Target, a protein-disulfide isomerase from Bacteroidota (possibly one domain of it): MRKTILIFSVLLIGLYSCNYKEKKAEREAKEDVIKSTLIKVRQEVPEFTFITLSNDTVNINALKGKIVFMNFFATSCPICIKELPFIESDIWAKHKDNKNFELIVFGREHNADEMISFKEKTGYTFNIVPDPGRKIYSLFAERYIPRNIVLDREGRIIYQATGFDDKEFAKLKETIEKELSKQ

Starting design, a 68-residue minibinder: SEMLKERLKRAEPIIKQLKIQIAETTEKAKEASGGQKKEAITLLKILIEMLREYQEEAEELERRLAQQ

Folding the sequences together gives this model.
């Protein structure tokens, strides 16, 4: 009986230690996301150019006047795989014909041929652009994807988030819709 | 109900995309070596577990809808 009580006590200590390690790791990951983020809300978007799959060079400042949603993903990102179908269906499909809205999906560390192939295989219709070498991504963050960023019509960052969950995705959609409803 | 139908409809594109990415990651794992192979296998395990979870969700939703 006393040996049985000791065995149960050791098992209970092990369960508590495992739960504590999981919560500590989650908190440290959230802190690391914050540390890895190089931009903040109300900041002007860093100036950059990108090249579309049609080989057009675009300066981000040329998009002033529009609400701009930027997403950073990689084809090897499991969380991005969950998110992209809803970016297509809930955001792009709804707003693609609104001339005051732009969506750019950046393939972090992907070249143009990889993005063409990805678009063909997946069937996504939103604008995908390559970001080889993390050249554009590195203006916004050091690590972690997906990243979602919304610019107002003046080119200021009004929303940023990392990762994907239903609550945060609802905030993203609400932010875009609210800004588009403004004159 | 409409809620169950909407949840099932939202799971379908995720399942489709997971199957596509599992196929691509499997080919990468076959062709890669060393650390790149290990990374591809690790990713593949994650994707397979995600697919299983979404397939189980979709099957449960279908059972509940069939009981209406």
């Amino acid at each position: 009986m006393r040996k049985t009580i000791l065995i149960f006590s050791v098992l209970l200590i092990g369960l508590y230690s495992c739960n504590y390690k999981e919560k500590k790791a989650e908190r440290e990951a959230k802190e690391d996301v914050i540390k890895s983020t190089l931009i903040k809300v109300r900041q002007e978007v860093p100036e950059f150019t990108f090249i579309t799959l049609s080989n057009d060079t675009v300066n981000i400042n040329a998009l002033k006047g529009k609400i701009v949603f930027m997403n950073f993903f990689a084809t090897s990102c499991p969380i991005c795989i969950k998110e992209l179908p809803f970016i297509e269906s809930d955001i792009w499909a709804k707003h693609k014909d609104n001339k005051n809205f732009e969506l750019i999906v950046f393939g972090r560390e992907h070249n143009a041929d990889e993005m063409i192939s990805f678009k063909e295989k997946t069937g996504y219709t939103f604008n995908i652009v390559p970001d080889p070498g993390r050249k554009i991504y590195s203006l916004f963050a050091e690590r972690y994807i997906p990243r979602n960023i919304v610019l107002d019509r003046e080119g200021r960052i009004i929303y940023q988030a990392t990762g994907f969950d239903d609550k945060e995705f609802a905030k993203l959609k609400e932010t875009i819709e609210k800004e588009l409803s403004k004159q | 109900s409409e809620m169950l139908k909407e949840r099932l409809k939202r799971a379908e594109p995720i399942i489709k995309q997971l199957k596509i990415q599992i196929a691509e990651t499997t080919e990468k794992a076959k062709e890669a070596s060393g650390g790149q192979k290990k990374e591809a296998i690790t990713l593949l395990k994650i994707l397979i577990e995600m697919l299983r979870e979404y397939q189980e969700e979709a099957e449960e939703l279908e059972r509940r809808l069939a009981q209406q």

The site was mostly helical. On the target, P78, I81, P85 and F86 formed a nonpolar strip beside K82, the acids E88 and D90, a patch made of F118, K121, T122 and Y124, and the loop residues T75 and S76. Helix 1 of the starting binder laid R10, P13, I14, Q17, L18 and Q21 along this surface, with salt bridges from R10 to target D90 and from E24 to target K121. Helix 2 gathered L43, I46, L47 and M50 around target P78.

All structures and effects described here were computed by comparing predicted complexes, and none was measured. Each round changed the template, meaning the best design up to that point, and was judged against it.

Round 1 combined K16I and Q21E, and predicted binding was far weaker. Binder K16 had only grazed target T122, while Q21 had rested on target I81. The variant could not be placed reliably on the target. A charge beside nonpolar I81 may have been costly, but the two substitutions were not tested separately.

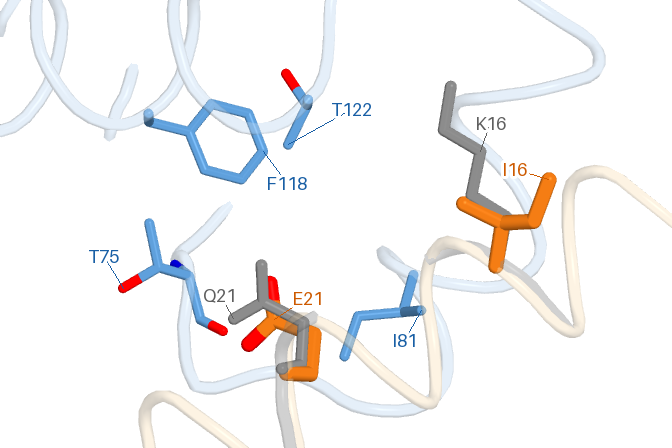
K16I and Q21E overlaid on the earlier pose near target T75, I81, F118 and T122, with old side chains gray, new ones orange and target residues blue. The close-ups each come from a single predicted structure, whose polar contacts are dashed; the text goes by what most predictions agree on, which may be fewer bonds.

In round 2, I20N caused a large decrease in predicted affinity. The isoleucine had made only glancing contact with target K121 and T122, yet with asparagine no dependable binding mode emerged. So light a contact hardly explains the loss, though asparagine's poor fit to helices may have contributed.

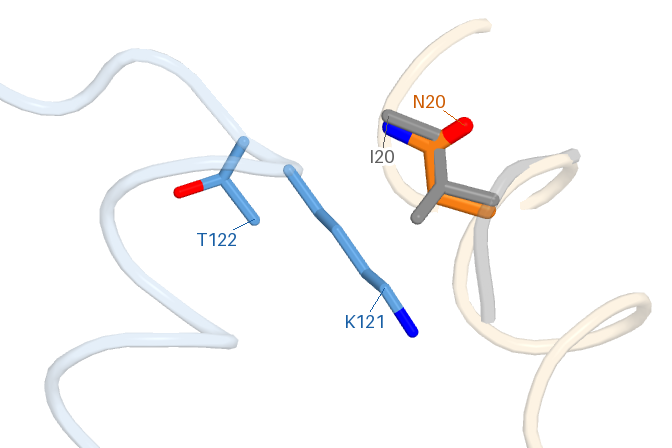
I20N overlaid on the earlier pose, beside target K121 and T122.

Round 3 tried P13K, which strengthened predicted binding. The proline had touched target P85, and the lysine kept that contact while reaching target Y124. Binder R10 also settled against target P85, and Q21 against target S76, although binder E6 now lay near the like charge of target D90. A longer side chain and the removal of a proline from within helix 1 probably both helped. K13 entered the template.

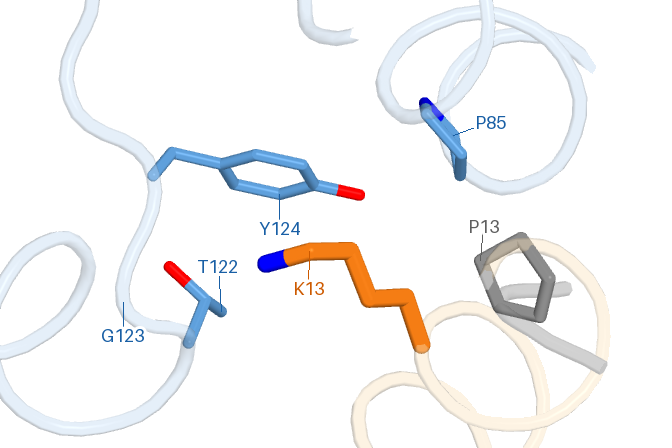
P13K with target P85, T122, G123 and Y124.

With Q17E in round 4, predicted affinity fell sharply. The glutamine had lain against target I81, T122 and Y124 and hydrogen-bonded to Y124, whereas the glutamate variant had no trustworthy pose. The two side chains are nearly the same shape, which suggests that this largely nonpolar patch would not accept a charge.

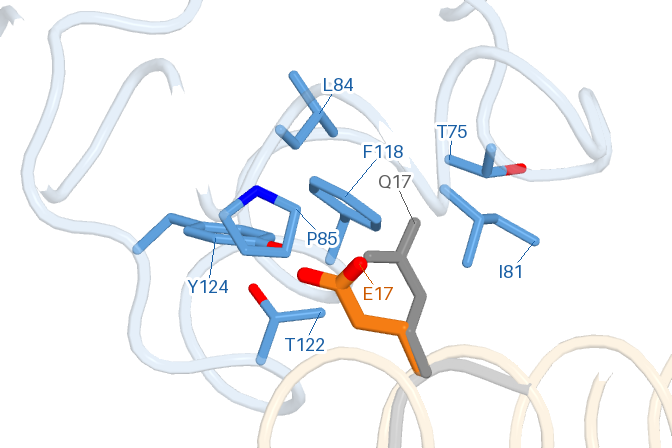
Q17E overlaid on the earlier pose, among target residues including I81, F118, T122 and Y124.

Round 5 introduced E24V, and predicted binding was again much weaker. The substitution removed the binder's salt bridge to target K121 and left the docking uncertain. Valine is short and uncharged, so it probably had no way to hold this end of helix 1 against the lysine.

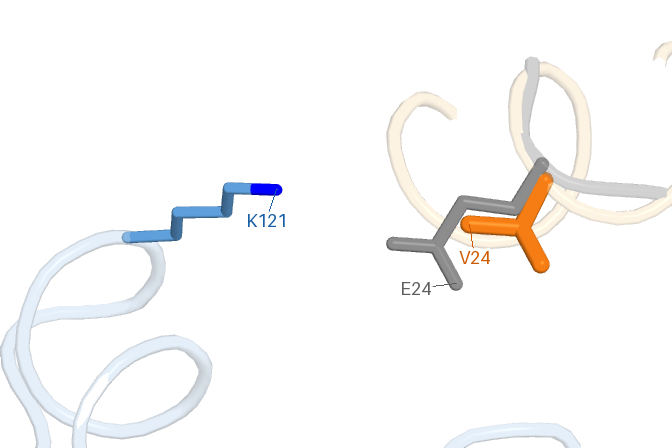
E24V overlaid on the earlier pose, next to target K121.

Y54D, in round 6, decreased predicted affinity. The tyrosine on helix 2 had leaned on target K82, and the aspartate formed a salt bridge with it instead. Contacts along helix 1 shifted too: binder I14 gained target F86, but R10 and K13 both lost target P85. The new charge pair apparently did not make up for the missing ring and the altered packing.

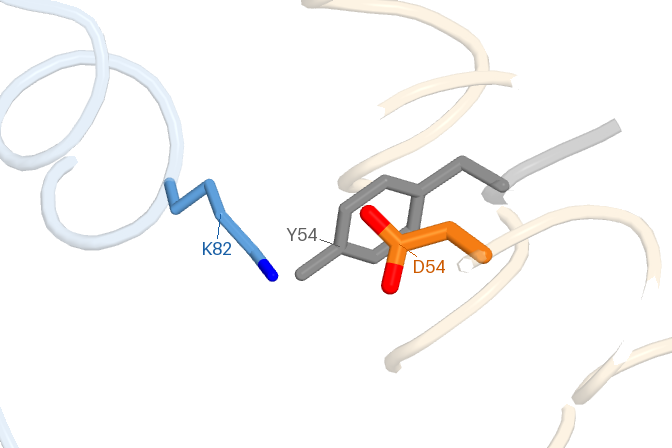
Y54D beside target K82.

Round 7 tested E6N and left predicted affinity essentially unchanged. The glutamate had sat close to target D90, acid against acid, and the asparagine made no lasting contact with the target. Relieving that repulsion seemed to be worth little by itself, and the template kept E6.

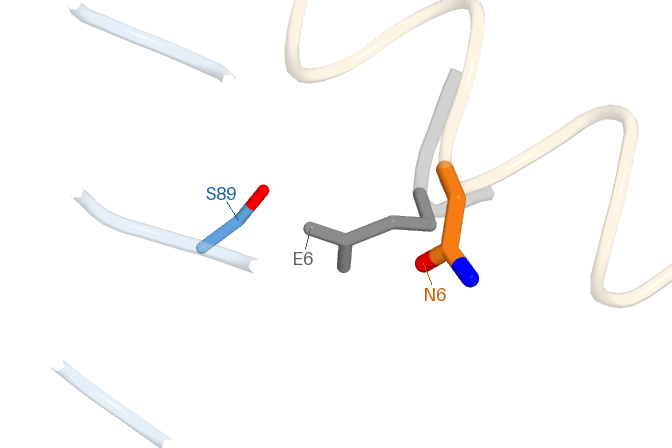
E6N near target S89.

In round 8, E6K increased predicted affinity. Where the glutamate had faced a like charge, the lysine formed a salt bridge with target D90. Since neutral asparagine had made no real difference, the gain most likely came from the added attraction. K6 was carried forward.

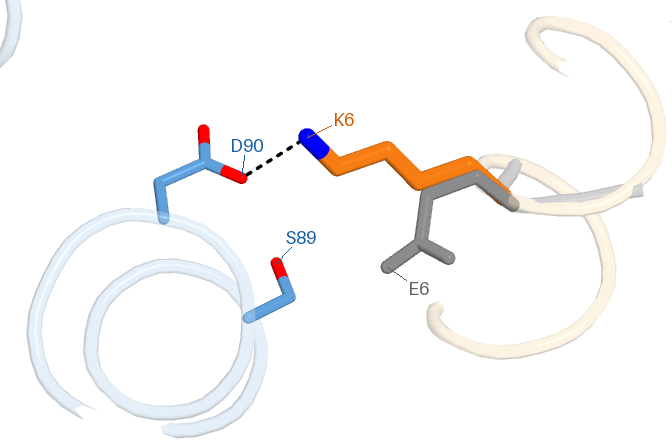
E6K with target S89 and D90.

Round 9 paired I14L with Q17V, and predicted binding became stronger. Binder I14 had contacted target K82 and P85, and leucine added I81. At position 17, valine gave up glutamine's hydrogen bond to target Y124 and its contact with F118, but packed against I81, T122 and Y124. Binder I20 also closed onto target T122, and Q21 hydrogen-bonded to the backbone of target T75, while L18 left target I81. A better nonpolar fit is a plausible reason, though this round could not divide the credit. Both substitutions joined the template.

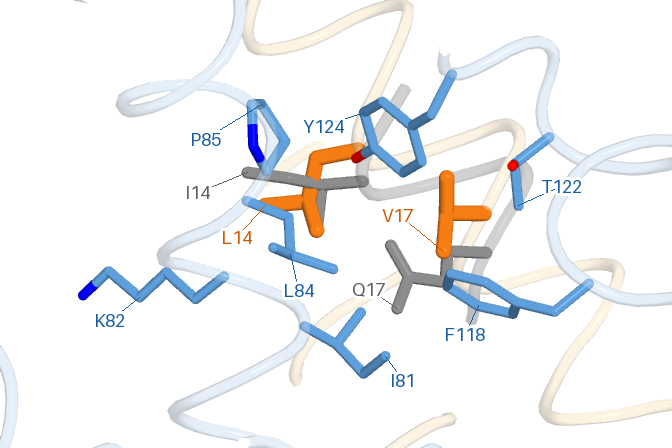
I14L and Q17V among target residues including I81, K82, P85, T122 and Y124.

L43Y followed in round 10 and made predicted binding far weaker. The leucine had fitted against target S76 and P78, but the tyrosine lost P78 and only brushed S76. Its long, rigid side chain seemed unable to tuck in where the branched one had.

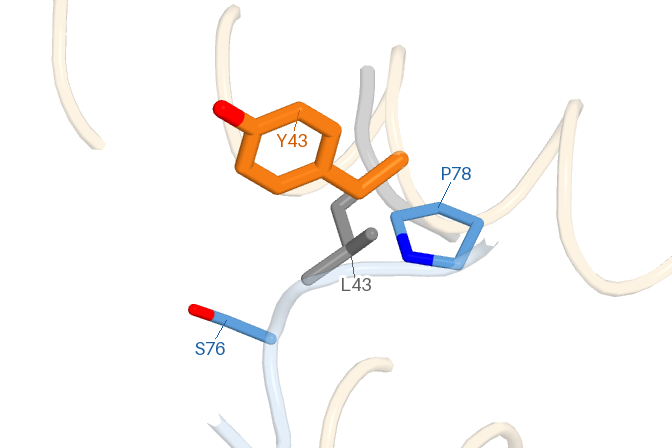
L43Y with target S76 and P78.

Round 11 brought L47F and an increase in predicted affinity. The leucine had contacted only target P78, whereas the phenylalanine spanned P78 and I81. Binder Q21 also regained its packing on target I81. There appeared to be room here for a larger nonpolar group that could cover more of the strip, and F47 was kept.

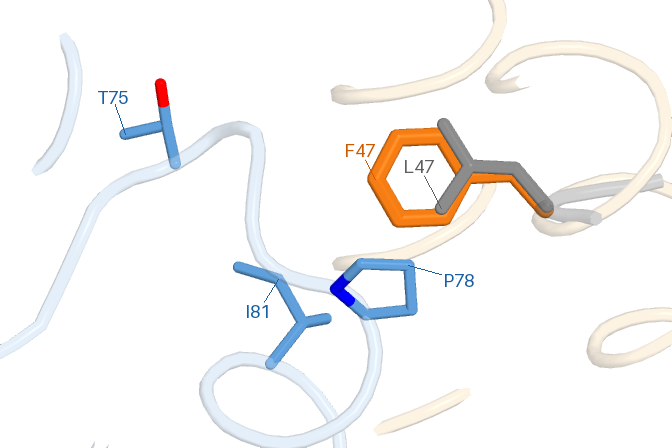
L47F with target T75, P78 and I81.

In round 12, the reversion L14I weakened predicted binding. Leucine had reached target I81, K82 and P85, and isoleucine held only P85. Binder L18 returned to target I81, but Y54 lost its hydrogen bond to target K82. Leucine branches farther from the backbone, which probably let it extend along the target helix. This showed that L14 mattered in this template, without establishing what V17 had added.

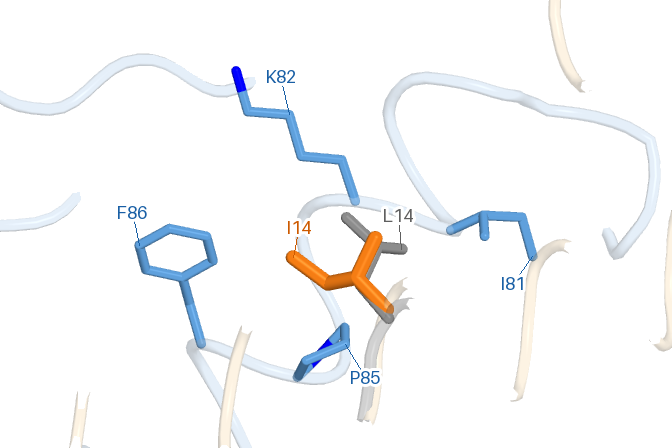
L14I with target I81, K82, P85 and F86.

Predicted affinity decreased with L43F in round 13. The phenylalanine stayed on target P78 but gave up leucine's contact with target S76, which binder F47 picked up. The loss was smaller than with tyrosine, so the hydroxyl may have added to the trouble, but neither ring suited this position as well as leucine.

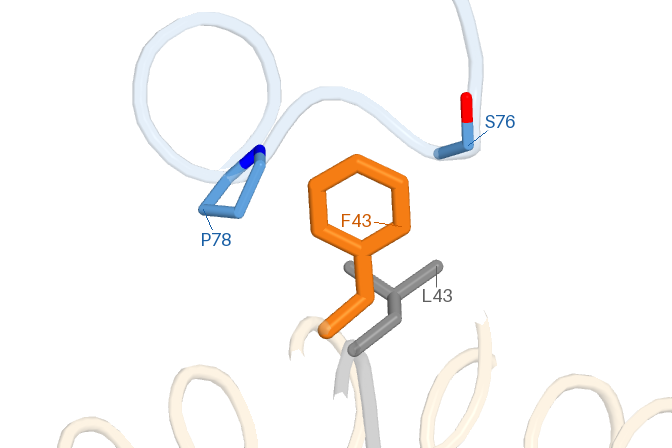
L43F with target S76 and P78.

Round 14 restored the proline with K13P, and predicted binding was much weaker. In this template the lysine packed on target P85 and Y124, formed a salt bridge with E88 and hydrogen-bonded to the backbone of T122. Proline kept just a faint touch on P85. Binder K6 also lost its bridge to target D90, and R10 came off target P85 and S89, suggesting that proline disturbed the whole early part of helix 1.

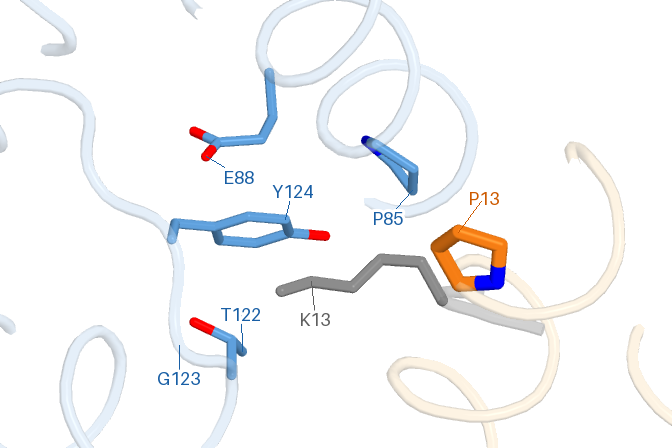
K13P with target P85, E88, T122, G123 and Y124.

V17K, in round 15, produced a large drop in predicted affinity. Valine had nestled against target I81, T122 and Y124, but the lysine found no stable partner and the binder took up a different pose. Together with the glutamate result, this suggested that the patch disfavored a charge of either sign.

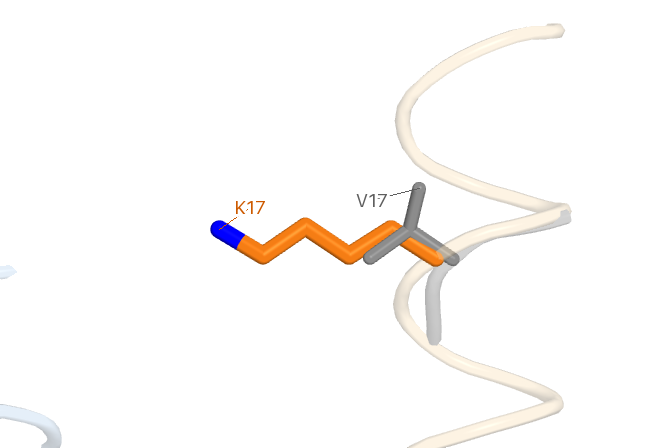
V17K, with the old binder laid onto the new pose and no target residues drawn.

Round 16 tried V17I, which gave weaker predicted binding. Isoleucine touched the same target residues as valine, I81, T122 and Y124. However, binder I20 lost target T122 and F47 lost target I81. The extra carbon may have propped the surfaces apart, as isoleucine is bulky near the backbone and less adaptable than the original glutamine.

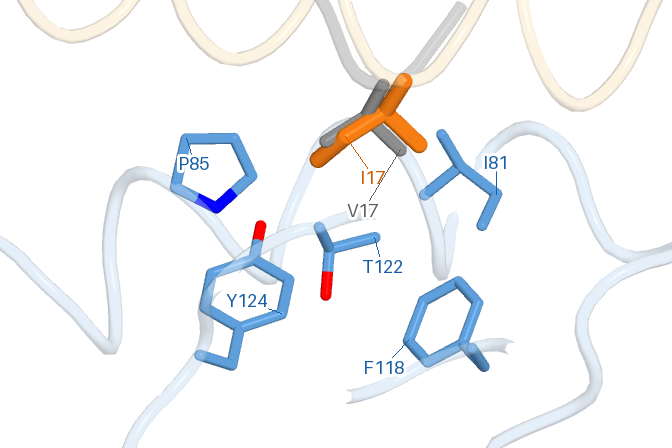
V17I with target I81, P85, F118, T122 and Y124.

With K13A in round 17, predicted affinity decreased. Alanine retained target P85 but could not reach Y124, E88 or the T122 backbone, and binder V17 shifted from target Y124 to F118. Alanine suits a helix well, so the lysine's own contacts evidently counted. The milder loss than with proline suggested that a regular helix counted too.

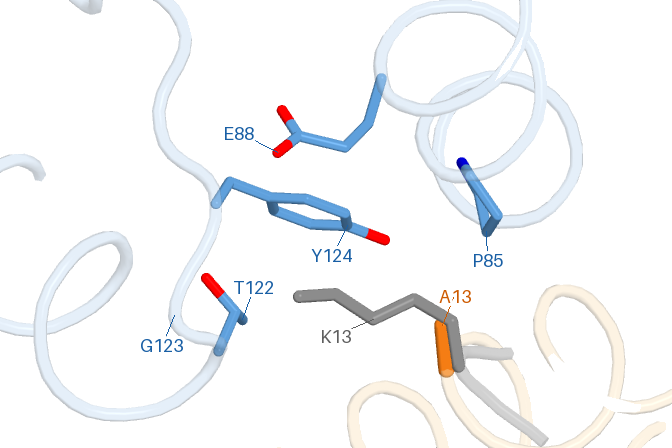
K13A with target P85, E88, T122, G123 and Y124.

Round 18 reversed a charge with R10E, and predicted binding weakened greatly. The arginine had lain across target P85, F86 and S89 and paired with D90. Glutamate kept F86 and S89 and hydrogen-bonded to the serine, but it lost P85 and placed a negative charge near D90. The bridge from binder K13 to target E88 also disappeared. An acid was probably repelled by this acidic end of the site.

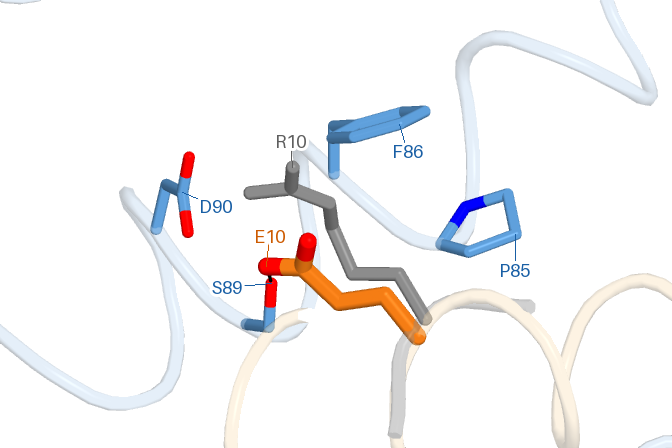
R10E with target P85, F86, S89 and D90.

The best design overall was the template left by round 11, carrying E6K, P13K, I14L, Q17V and L47F. Its interface was modelled with confidence, and its predicted binding was far stronger than that of the starting design.

Final design: SEMLKKRLKRAEKLIKVLKIQIAETTEKAKEASGGQKKEAITLLKIFIEMLREYQEEAEELERRLAQQ

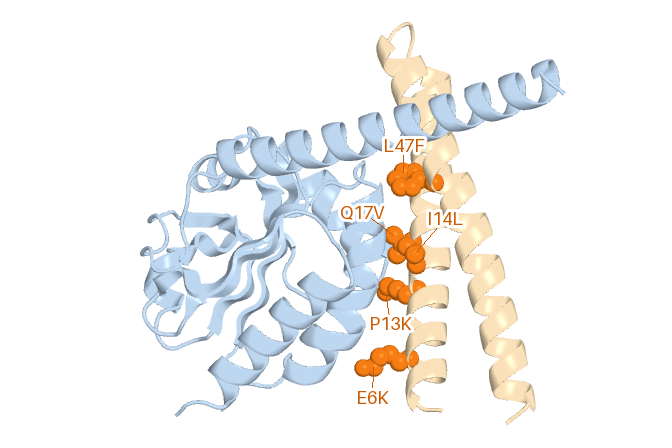
The whole final complex, with the target pale blue, the binder pale orange and the side chains that differ from the start as orange spheres.

For this target, the predictions favored a closely fitted nonpolar center with complementary charges at either end. At the acidic end, they favored long basic side chains on the binder: K6 and R10 for target D90, and K13 for target E88, with K13 also lying across target P85 and Y124. At the other end, they favored an acid at binder position 24, facing target K121.

In the center, shape mattered as well as chemistry. The preferred binder residues were leucine at 14 over target I81, K82 and P85, a compact valine at 17 against I81, T122 and Y124, and isoleucine at 20 beside K121 and T122. Around target P78, helix 2 did best with leucine at 43 and phenylalanine at 47, alongside the untested I46 and M50. Binder Y54 was best left against target K82, and Q21 held the target's T75 backbone and I81, though it was never varied alone.

The predictions argued against an acid at binder position 10, proline or alanine at 13, isoleucine at 14, a charge or isoleucine at 17, asparagine at 20, valine at 24 and aromatic rings at 43. They also disfavored aspartate at 54, even though it formed a salt bridge.